The target is a DUF2489 domain-containing protein from Myxococcales.

Target sequence: MAEVPPTIRMQLCIEDVLRNRVPLFDGVERLLGISEQVPELARDRDLRKLAELLAQVEHLPIGAARAHWQREALHRVDRELMELERRHQDAVFYACRRLQDALGRLLA

Starting nanobody, the first working design, numbered straight along its chain: DVQLVESGGGLVQPGGSLRLSCAYSGSSFSSSIFDWYRQAPGKERELVAGIARLRSVGADSTNYADSVKGRFTISRDSAKNTVYLQMNSLKPEDTAVYYCNAQKRKRSRLIQYWGQGTQVTVSS

Co-folded model of the target and the binder:
Amino acid sequence: MAEVPPTIRMQLCIEDVLRNRVPLFDGVERLLGISEQVPELARDRDLRKLAELLAQVEHLPIGAARAHWQREALHRVDRELMELERRHQDAVFYACRRLQDALGRLLA
Amino acid sequence: DVQLVESGGGLVQPGGSLRLSCAYSGSSFSSSIFDWYRQAPGKERELVAGIARLRSVGADSTNYADSVKGRFTISRDSAKNTVYLQMNSLKPEDTAVYYCNAQKRKRSRLIQYWGQGTQVTVSS
Repeated sequence: MAEVPPTIRMQLCIEDVLRNRVPLFDGVERLLGISEQVPELARDRDLRKLAELLAQVEHLPIGAARAHWQREALHRVDRELMELERRHQDAVFYACRRLQDALGRLLA
Repeated sequence: DVQLVESGGGLVQPGGSLRLSCAYSGSSFSSSIFDWYRQAPGKERELVAGIARLRSVGADSTNYADSVKGRFTISRDSAKNTVYLQMNSLKPEDTAVYYCNAQKRKRSRLIQYWGQGTQVTVSS
């Protein structure tokens, strides 16, 4: 079955992040995952920055790790996660906008 | 690189208590999320309890299956790199092999590590 190219999937993921369609770090995790399929970006500084920012929440259940956590347990997790999202949102958005430009050049 | 070793299982009568330990070796104990799972014969492995560190308040958030709430307590001791499961008011339905699980994030990947398990048998 043919898949959407990883560069296009990155563009779509970046848009979801910038438009607040997904939780911030869930989006960052997904973006970094797709980027493993784009060797042209292997040394990209913005992807490296996003990986550093994701590490700030490595101690918390995000994304798929939340699946077996009950709602009340996640309530306390989410208070800390929201604080970390506020703290790092600008840095994530800056890296994402720069990645948009880089992907545009790659696809040109 | 990460290793988990469970201990503390055994045979106990209904209403009794056991404390399971999960010794962690490897880097970054404090950044790991830990779970206890159990698997009874002929059944799927199921979550029992989970624990994650909340750095902003210096405490843990804990997660429990409905079947063990109020009876089991998960905890961690960072000085000993050990996770515990205190099991009180044990029932025959708690009989299972209990597994410790650590979840670590390496960049975008969530990697799980499992112990070998420890048998808990609740029988009169």

Everything said here about structure and binding was computed; none of it was measured.

The first candidate carried the substitution S to L at position 108, in CDR3. In the working design, the binder's S108 packed against E29 and L32 on the target's helices and hydrogen-bonded to E36. The verdict on S to L at position 108 was strongly reduced binding, as predicted. The modelled L108 still lay against L32 and E36, but contact with E29 and the hydrogen bond to E36 were gone, as was a hydrogen bond between the binder's D35 and the target's H68. A likely reason is that leucine was too bulky and greasy for a spot flanked by acidic residues. The working design stayed as it was.

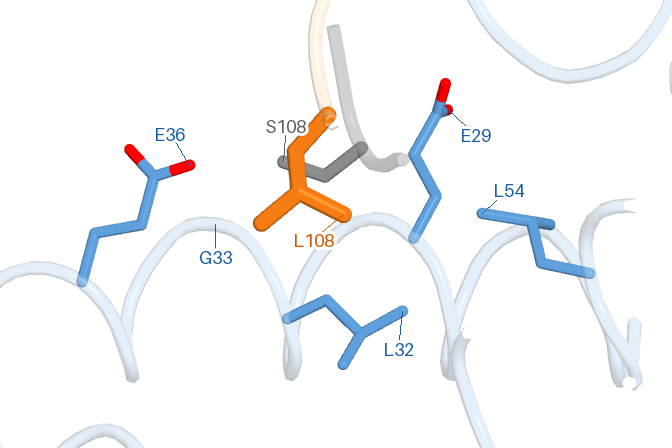
S to L at position 108, with the old side chain in gray, the new one in orange, and target residues E29, L32, G33, E36 and L54 in blue. These views use one predicted model apiece and draw its polar contacts as dashes; some don't hold up in repeat predictions, and the text doesn't count them.

The next candidate combined R to I at position 55, in CDR2, with S to G at position 108. The binder's R55 hydrogen-bonded to and packed against H59, in a target loop, while its backbone hydrogen-bonded to E80. S108 had the contacts described above. The double variant behaved as a compromised binder in the predictions, and the working design was kept. I55 retained the packing on H59 and the backbone bond, but not the side-chain hydrogen bond. G108 only grazed E29, L32, G33 and L54. The binder's R105 picked up packing on E29 and a hydrogen bond to the backbone of I62, which did not make up the difference. Losing arginine's polar link to H59 may have contributed, though the pair cannot be separated.

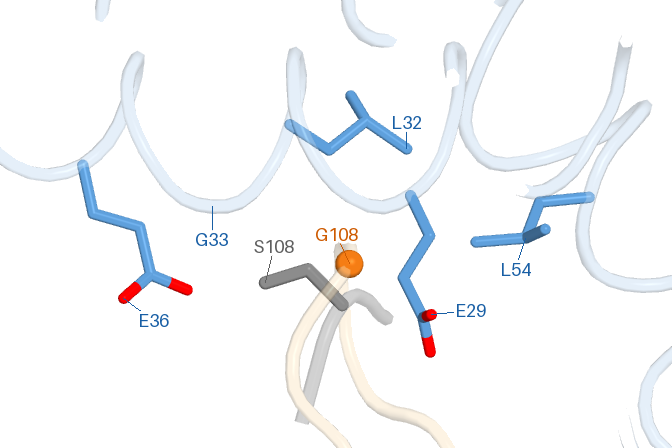
S to G at position 108, shown with target residues E29, L32, G33, E36 and L54.

Another candidate paired I to F at position 33, in CDR1, with G to Y at position 50, in CDR2. I33 nestled against the target loop residues H59, L60 and P61; G50 made only fleeting contact with W69. Together the two substitutions seemed to diminish predicted affinity severely, and neither was carried forward. The model did not settle on a clear placement, so no new contacts can be read. Both replacements are bulky aromatics, and crowding is a reasonable guess, without showing which one mattered more.

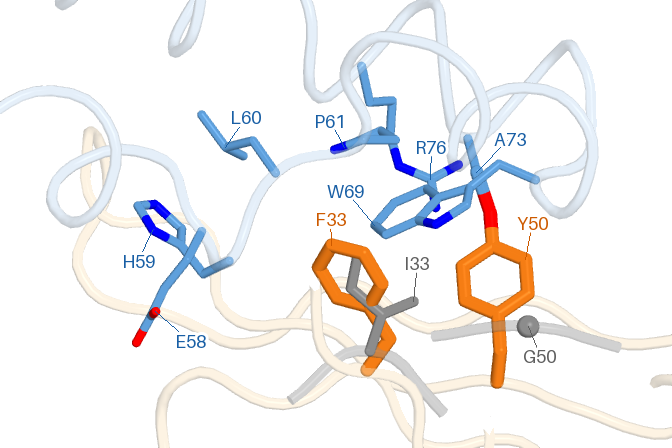
I to F at position 33 and G to Y at position 50, with target residues E58, H59, L60, P61, W69, A73 and R76.

Position 50 came up again, as G to F, alongside S to N at position 56, also in CDR2. G50 still had only its slight contact with W69. S56 was held to the helical residue E80 by a side-chain hydrogen bond, a backbone hydrogen bond and packing. With both substitutions tried, binding to the target dropped sharply, per model, and the working design stood. The placement was again too uncertain to interpret. Replacing glycine with a large ring adds much more bulk than the serine-to-asparagine change, so position 50 is the likelier source of trouble, but that is unproven.

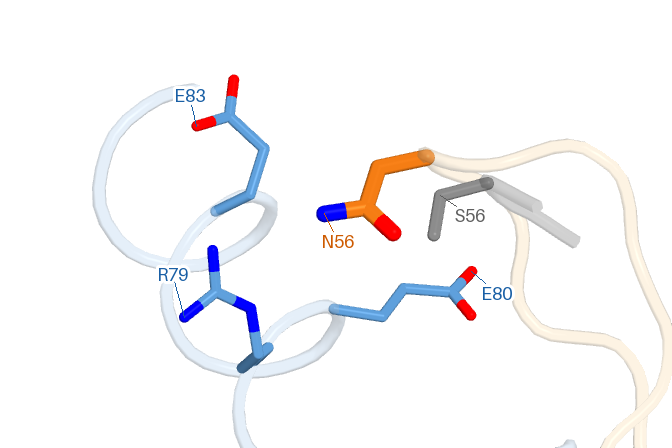
S to N at position 56, with target residues R79, E80 and E83.

The following candidate had L to K at position 54, in CDR2, and S to R at position 108. L54 packed against the helical residues R76 and V77, while S108 sat by E29, L32 and E36. The verdict on the pair was heavily reduced binding, by prediction, so the working design did not change. No dependable contacts emerged from the model. Lysine at 54 would bring a positive charge toward the target's R76, which is one plausible cause. Arginine at 108 would have had acidic neighbors, but its own effect is hidden by the pairing.

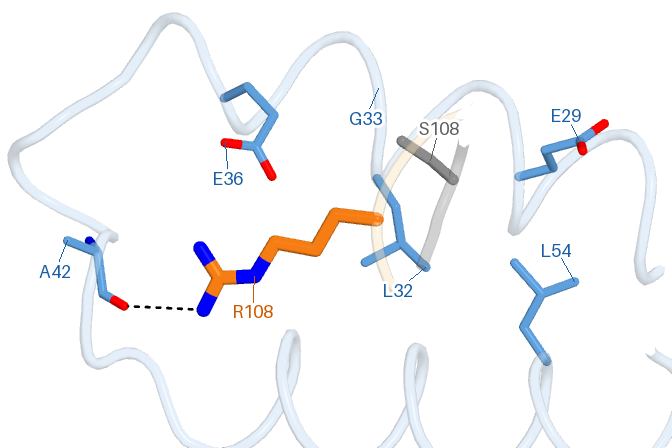
S to R at position 108, with target residues E29, L32, G33, E36, A42 and L54.

Next came a single substitution, A to L at position 52, in CDR2. The binder's small A52 touched the target's W69 and nothing else. The variant behaved as an improved binder in the predictions, and it became the new working design. L52 packed against P61 and W69 in the loops and V77 on a helix, and the neighboring L54 gained contact with E80. The likely reason is simple: a larger nonpolar side chain covered more of a mostly nonpolar patch.

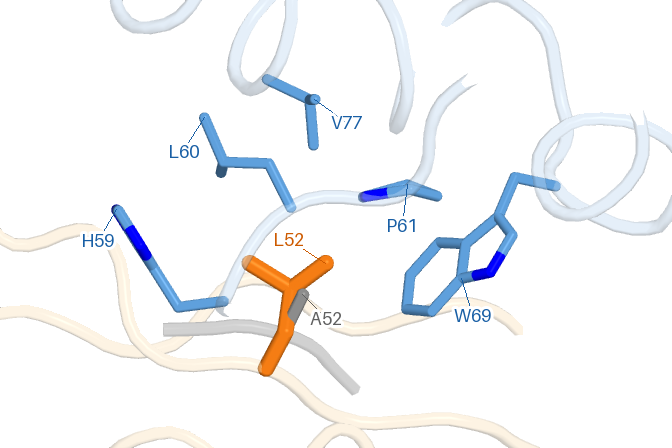
A to L at position 52, with target residues H59, L60, P61, W69 and V77.

On this new background, the candidate S to A at position 108 was examined. S108 now packed on L32 and hydrogen-bonded to E36. The substitution seemed to leave predicted affinity about intact, and the working design was retained. A108 kept the contact with L32 and lost the hydrogen bond. That bond therefore appeared to be worth little here, whereas alanine's small size probably let it sit where serine had been.

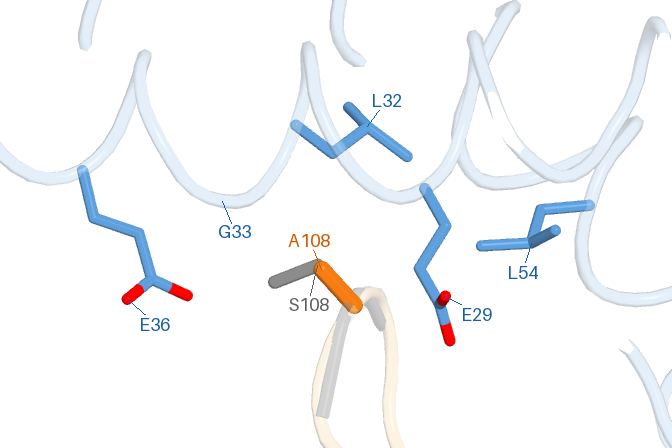
S to A at position 108, with target residues E29, L32, G33, E36 and L54.

A further candidate joined L to Y at position 52 with R to K at position 109, in CDR3. L52 packed on P61, W69 and V77, and R109 formed a salt bridge with the target's E36. With the two changes tried together, binding to the target fell far below that of the working design, per model, and they were dropped. The new side chains had no trustworthy placement. Lysine preserves the positive charge of arginine, so the tyrosine, larger and more polar than leucine, is the more natural suspect, though the two were not isolated.

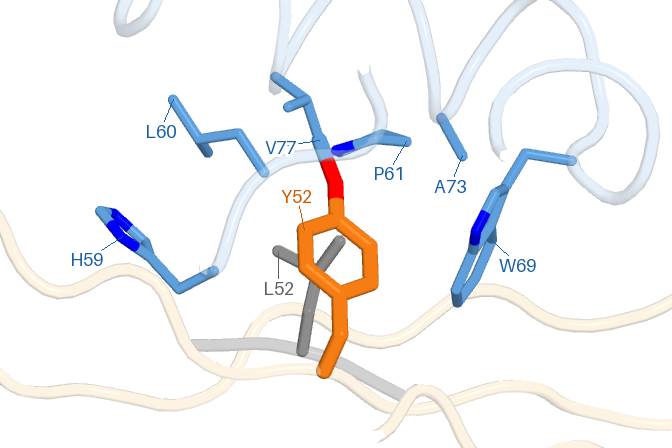
L to Y at position 52, with target residues H59, L60, P61, W69, A73 and V77.

The next candidate changed R to F at position 107, in CDR3. R107 packed against A51, on a target helix, and made no salt bridge. The verdict on R to F at position 107 was essentially unchanged binding, by prediction, and the working design remained in place. F107 kept A51 and added contacts with L32 and E36. The gain in nonpolar contact with L32 may have been offset by placing a greasy ring beside the charged E36.

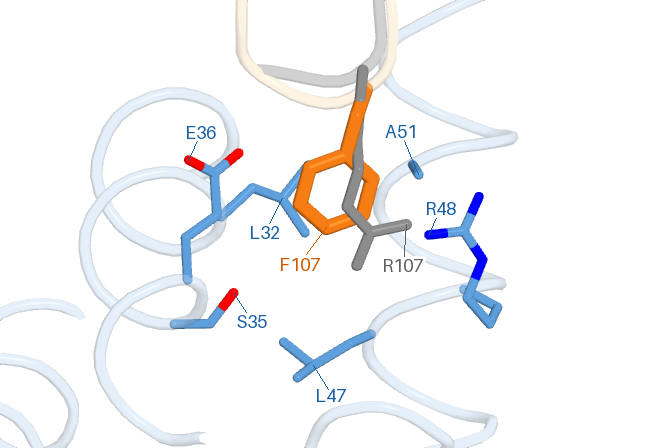
R to F at position 107, with target residues L32, S35, E36, L47, R48 and A51.

I to L at position 33 was then combined with L to Y at position 110, in CDR3. I33 packed on H59, L60 and P61, and L110 on A65. This candidate behaved as a compromised binder in the predictions, and the working design was kept. L33 no longer touched L60. Y110 stayed on A65 and gained a hydrogen bond to the backbone of L60. Elsewhere, L54 lost E80, D66 lost its hydrogen bond to Q70, and N63 exchanged its bond to the Q70 backbone for packing on that residue. The new tyrosine bond evidently did not compensate for the wider losses, whichever substitution caused them.

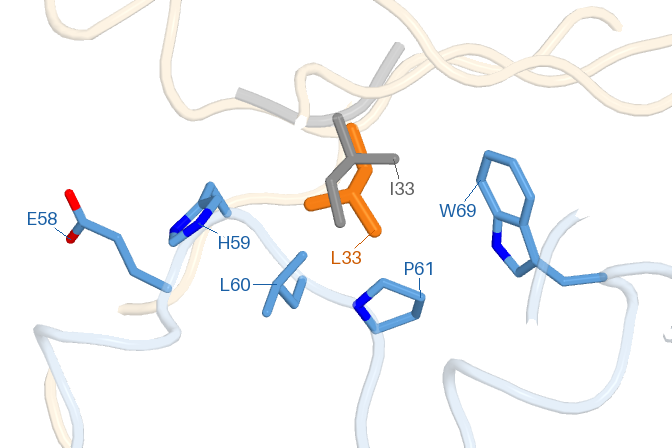
I to L at position 33, with target residues E58, H59, L60, P61 and W69.

Another pairing put G to N at position 50 with L to F at position 54. G50 barely met W69, while L54 packed on R76, V77 and E80. The two substitutions seemed to diminish predicted affinity drastically, leaving the working design unchanged. The model gave no reliable view of the new contacts. Both side chains were larger than those they replaced, so a poor fit is possible at either position.

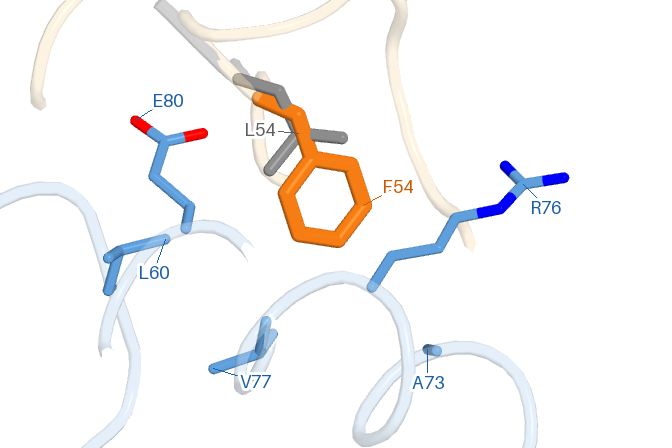
L to F at position 54, with target residues L60, A73, R76, V77 and E80.

The same L to F at position 54 was also examined alone, with L54 making the contacts just described. With this one change tried, binding to the target dropped steeply, per model, and the working design stood. F54 kept all three contacts and added L60. However, L52 lost V77 and D66 lost its hydrogen bond to Q70, while N63 gained packing on Q70. The bulkier ring probably disturbed its surroundings, so more contact at one position did not mean better predicted binding.

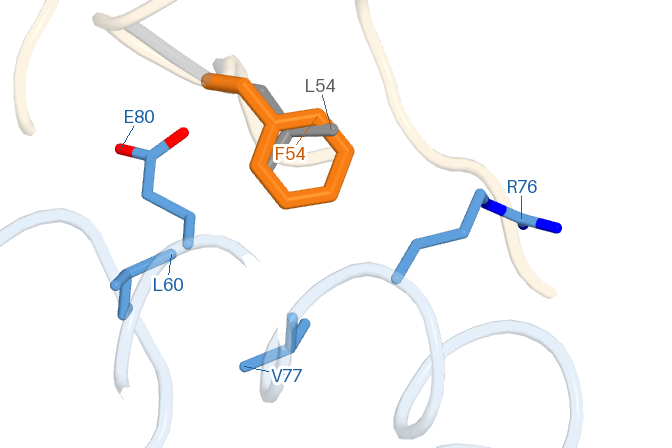
L to F at position 54, with target residues L60, R76, V77 and E80.

The next candidate combined S to T at position 32, in CDR1, with L to V at position 110. S32 had no steady contact with the target, and L110 packed on A65. The verdict on the pair was improved binding, as predicted, and both substitutions entered the working design. Neither T32 nor V110 touched the target steadily. R105 gained packing on E29 and lost it on I62. These contacts do not explain the gain, and it cannot be assigned to either substitution.

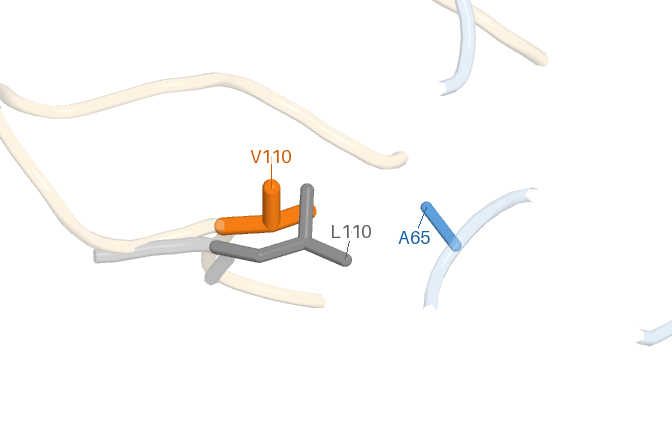
L to V at position 110, with target residue A65.

S to K at position 56 followed. S56 was still tied to E80 through its side chain, its backbone and packing. The variant behaved as a binder roughly equivalent to the working design in the predictions, and it was not carried forward. K56 kept the backbone hydrogen bond and the packing but lost the side-chain hydrogen bond. Attraction between lysine's positive charge and the acidic E80 may have made up for that loss.

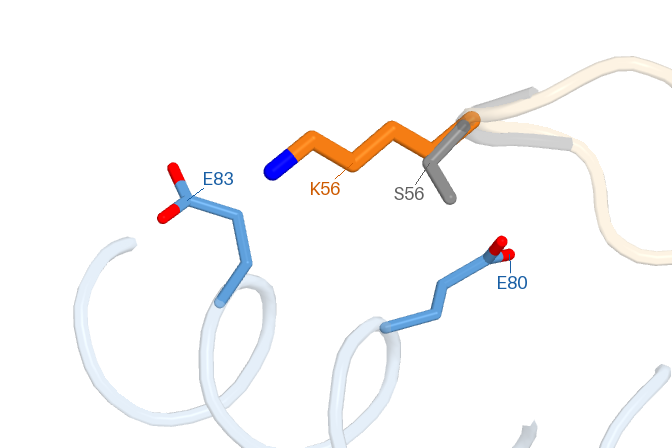
S to K at position 56, with target residues E80 and E83.

Position 52 was revisited with L to S. L52 packed on P61, W69 and V77. The substitution seemed to diminish predicted affinity very markedly, so leucine stayed. No clear placement was available for S52. Serine is small and polar, and probably could not replace the nonpolar cover that leucine gave.

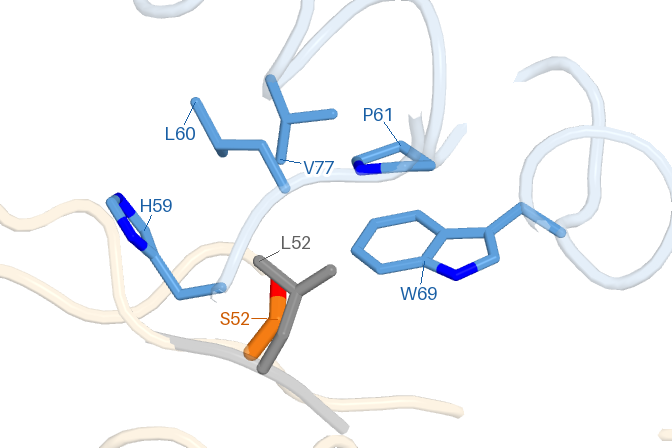
L to S at position 52, with target residues H59, L60, P61, W69 and V77.

A candidate with G to W at position 50 and R to Y at position 55 came next. G50 grazed W69. R55 now formed a salt bridge with E58, packed on H59 and made its backbone hydrogen bond to E80. With both substitutions tried, binding to the target fell far, per model, and the working design was retained. The new contacts could not be read with any certainty. Tyrosine cannot supply arginine's positive charge to E58, and tryptophan is far bulkier than glycine; either could have done the harm.

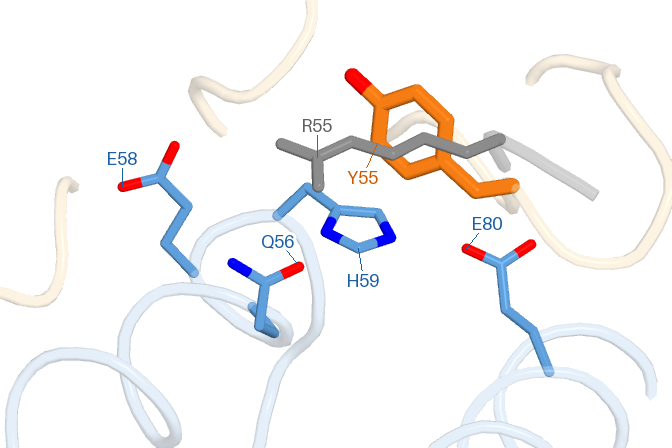
R to Y at position 55, laid onto the earlier design's pose, with target residues Q56, E58, H59 and E80.

The last candidate joined L to P at position 52 with R to I at position 55. L52 covered P61, W69 and V77, and R55 had the contacts just listed. The verdict on the pair was severely reduced binding, by prediction, and neither substitution was kept. The modelled placement was again unclear. Isoleucine has no charge with which to meet E58, and this may account for part of the drop, but proline's share is unknown.

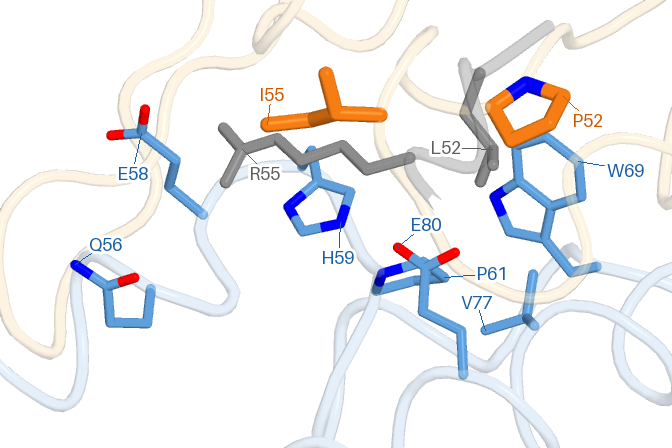
L to P at position 52 and R to I at position 55, laid onto the earlier design's pose, with target residues Q56, E58, H59, P61, W69 and V77.

The best design overall was therefore the starting nanobody with A to L at position 52, S to T at position 32 and L to V at position 110. It was predicted to bind far better than the start.

Final sequence: DVQLVESGGGLVQPGGSLRLSCAYSGSSFSSTIFDWYRQAPGKERELVAGILRLRSVGADSTNYADSVKGRFTISRDSAKNTVYLQMNSLKPEDTAVYYCNAQKRKRSRVIQYWGQGTQVTVSS

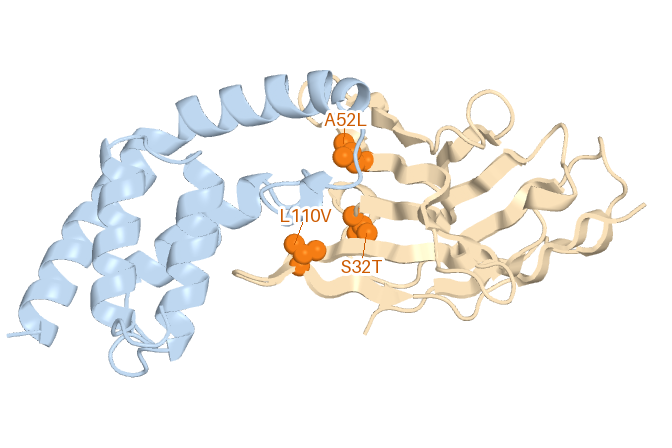
The whole final complex, with the target in pale blue, the binder in pale orange, and the side chains that differ from the start as orange spheres.

The predictions favored a binder that met this target with a nonpolar center and well-placed charges around it. At position 52, they favored leucine over the patch formed by P61, W69 and V77: alanine covered less, and serine fared far worse. Leucine also suited position 54, where phenylalanine alone was strongly unfavorable. Isoleucine at 33 packed well on H59, L60 and P61, and both candidates that changed it did worse, though always with a second substitution.

Around that center, the target's acidic residues called for positive charge. In the final model, R55 paired with E58, R105 with E29, and R109 with E36. Keeping these arginines is the cautious choice, although 55 and 109 were only changed in pairs and 105 was never changed. Near E80, position 56 accepted either serine or lysine. Position 108 favored a small side chain, serine or alanine, over leucine. Position 107 tolerated arginine or phenylalanine.

Glycine at 50 is best left alone: every candidate that replaced it did far worse, but never with that change isolated. The polar framework contacts with H68, Q70 and A73, made by S61, N63, Y64, D66 and K69, were not tested directly and are worth preserving. The main things to avoid are added bulk at 54 or 108 and the loss of nonpolar cover at 52. The benefit of threonine at 32 with valine at 110 is best treated as a joint, unexplained prediction.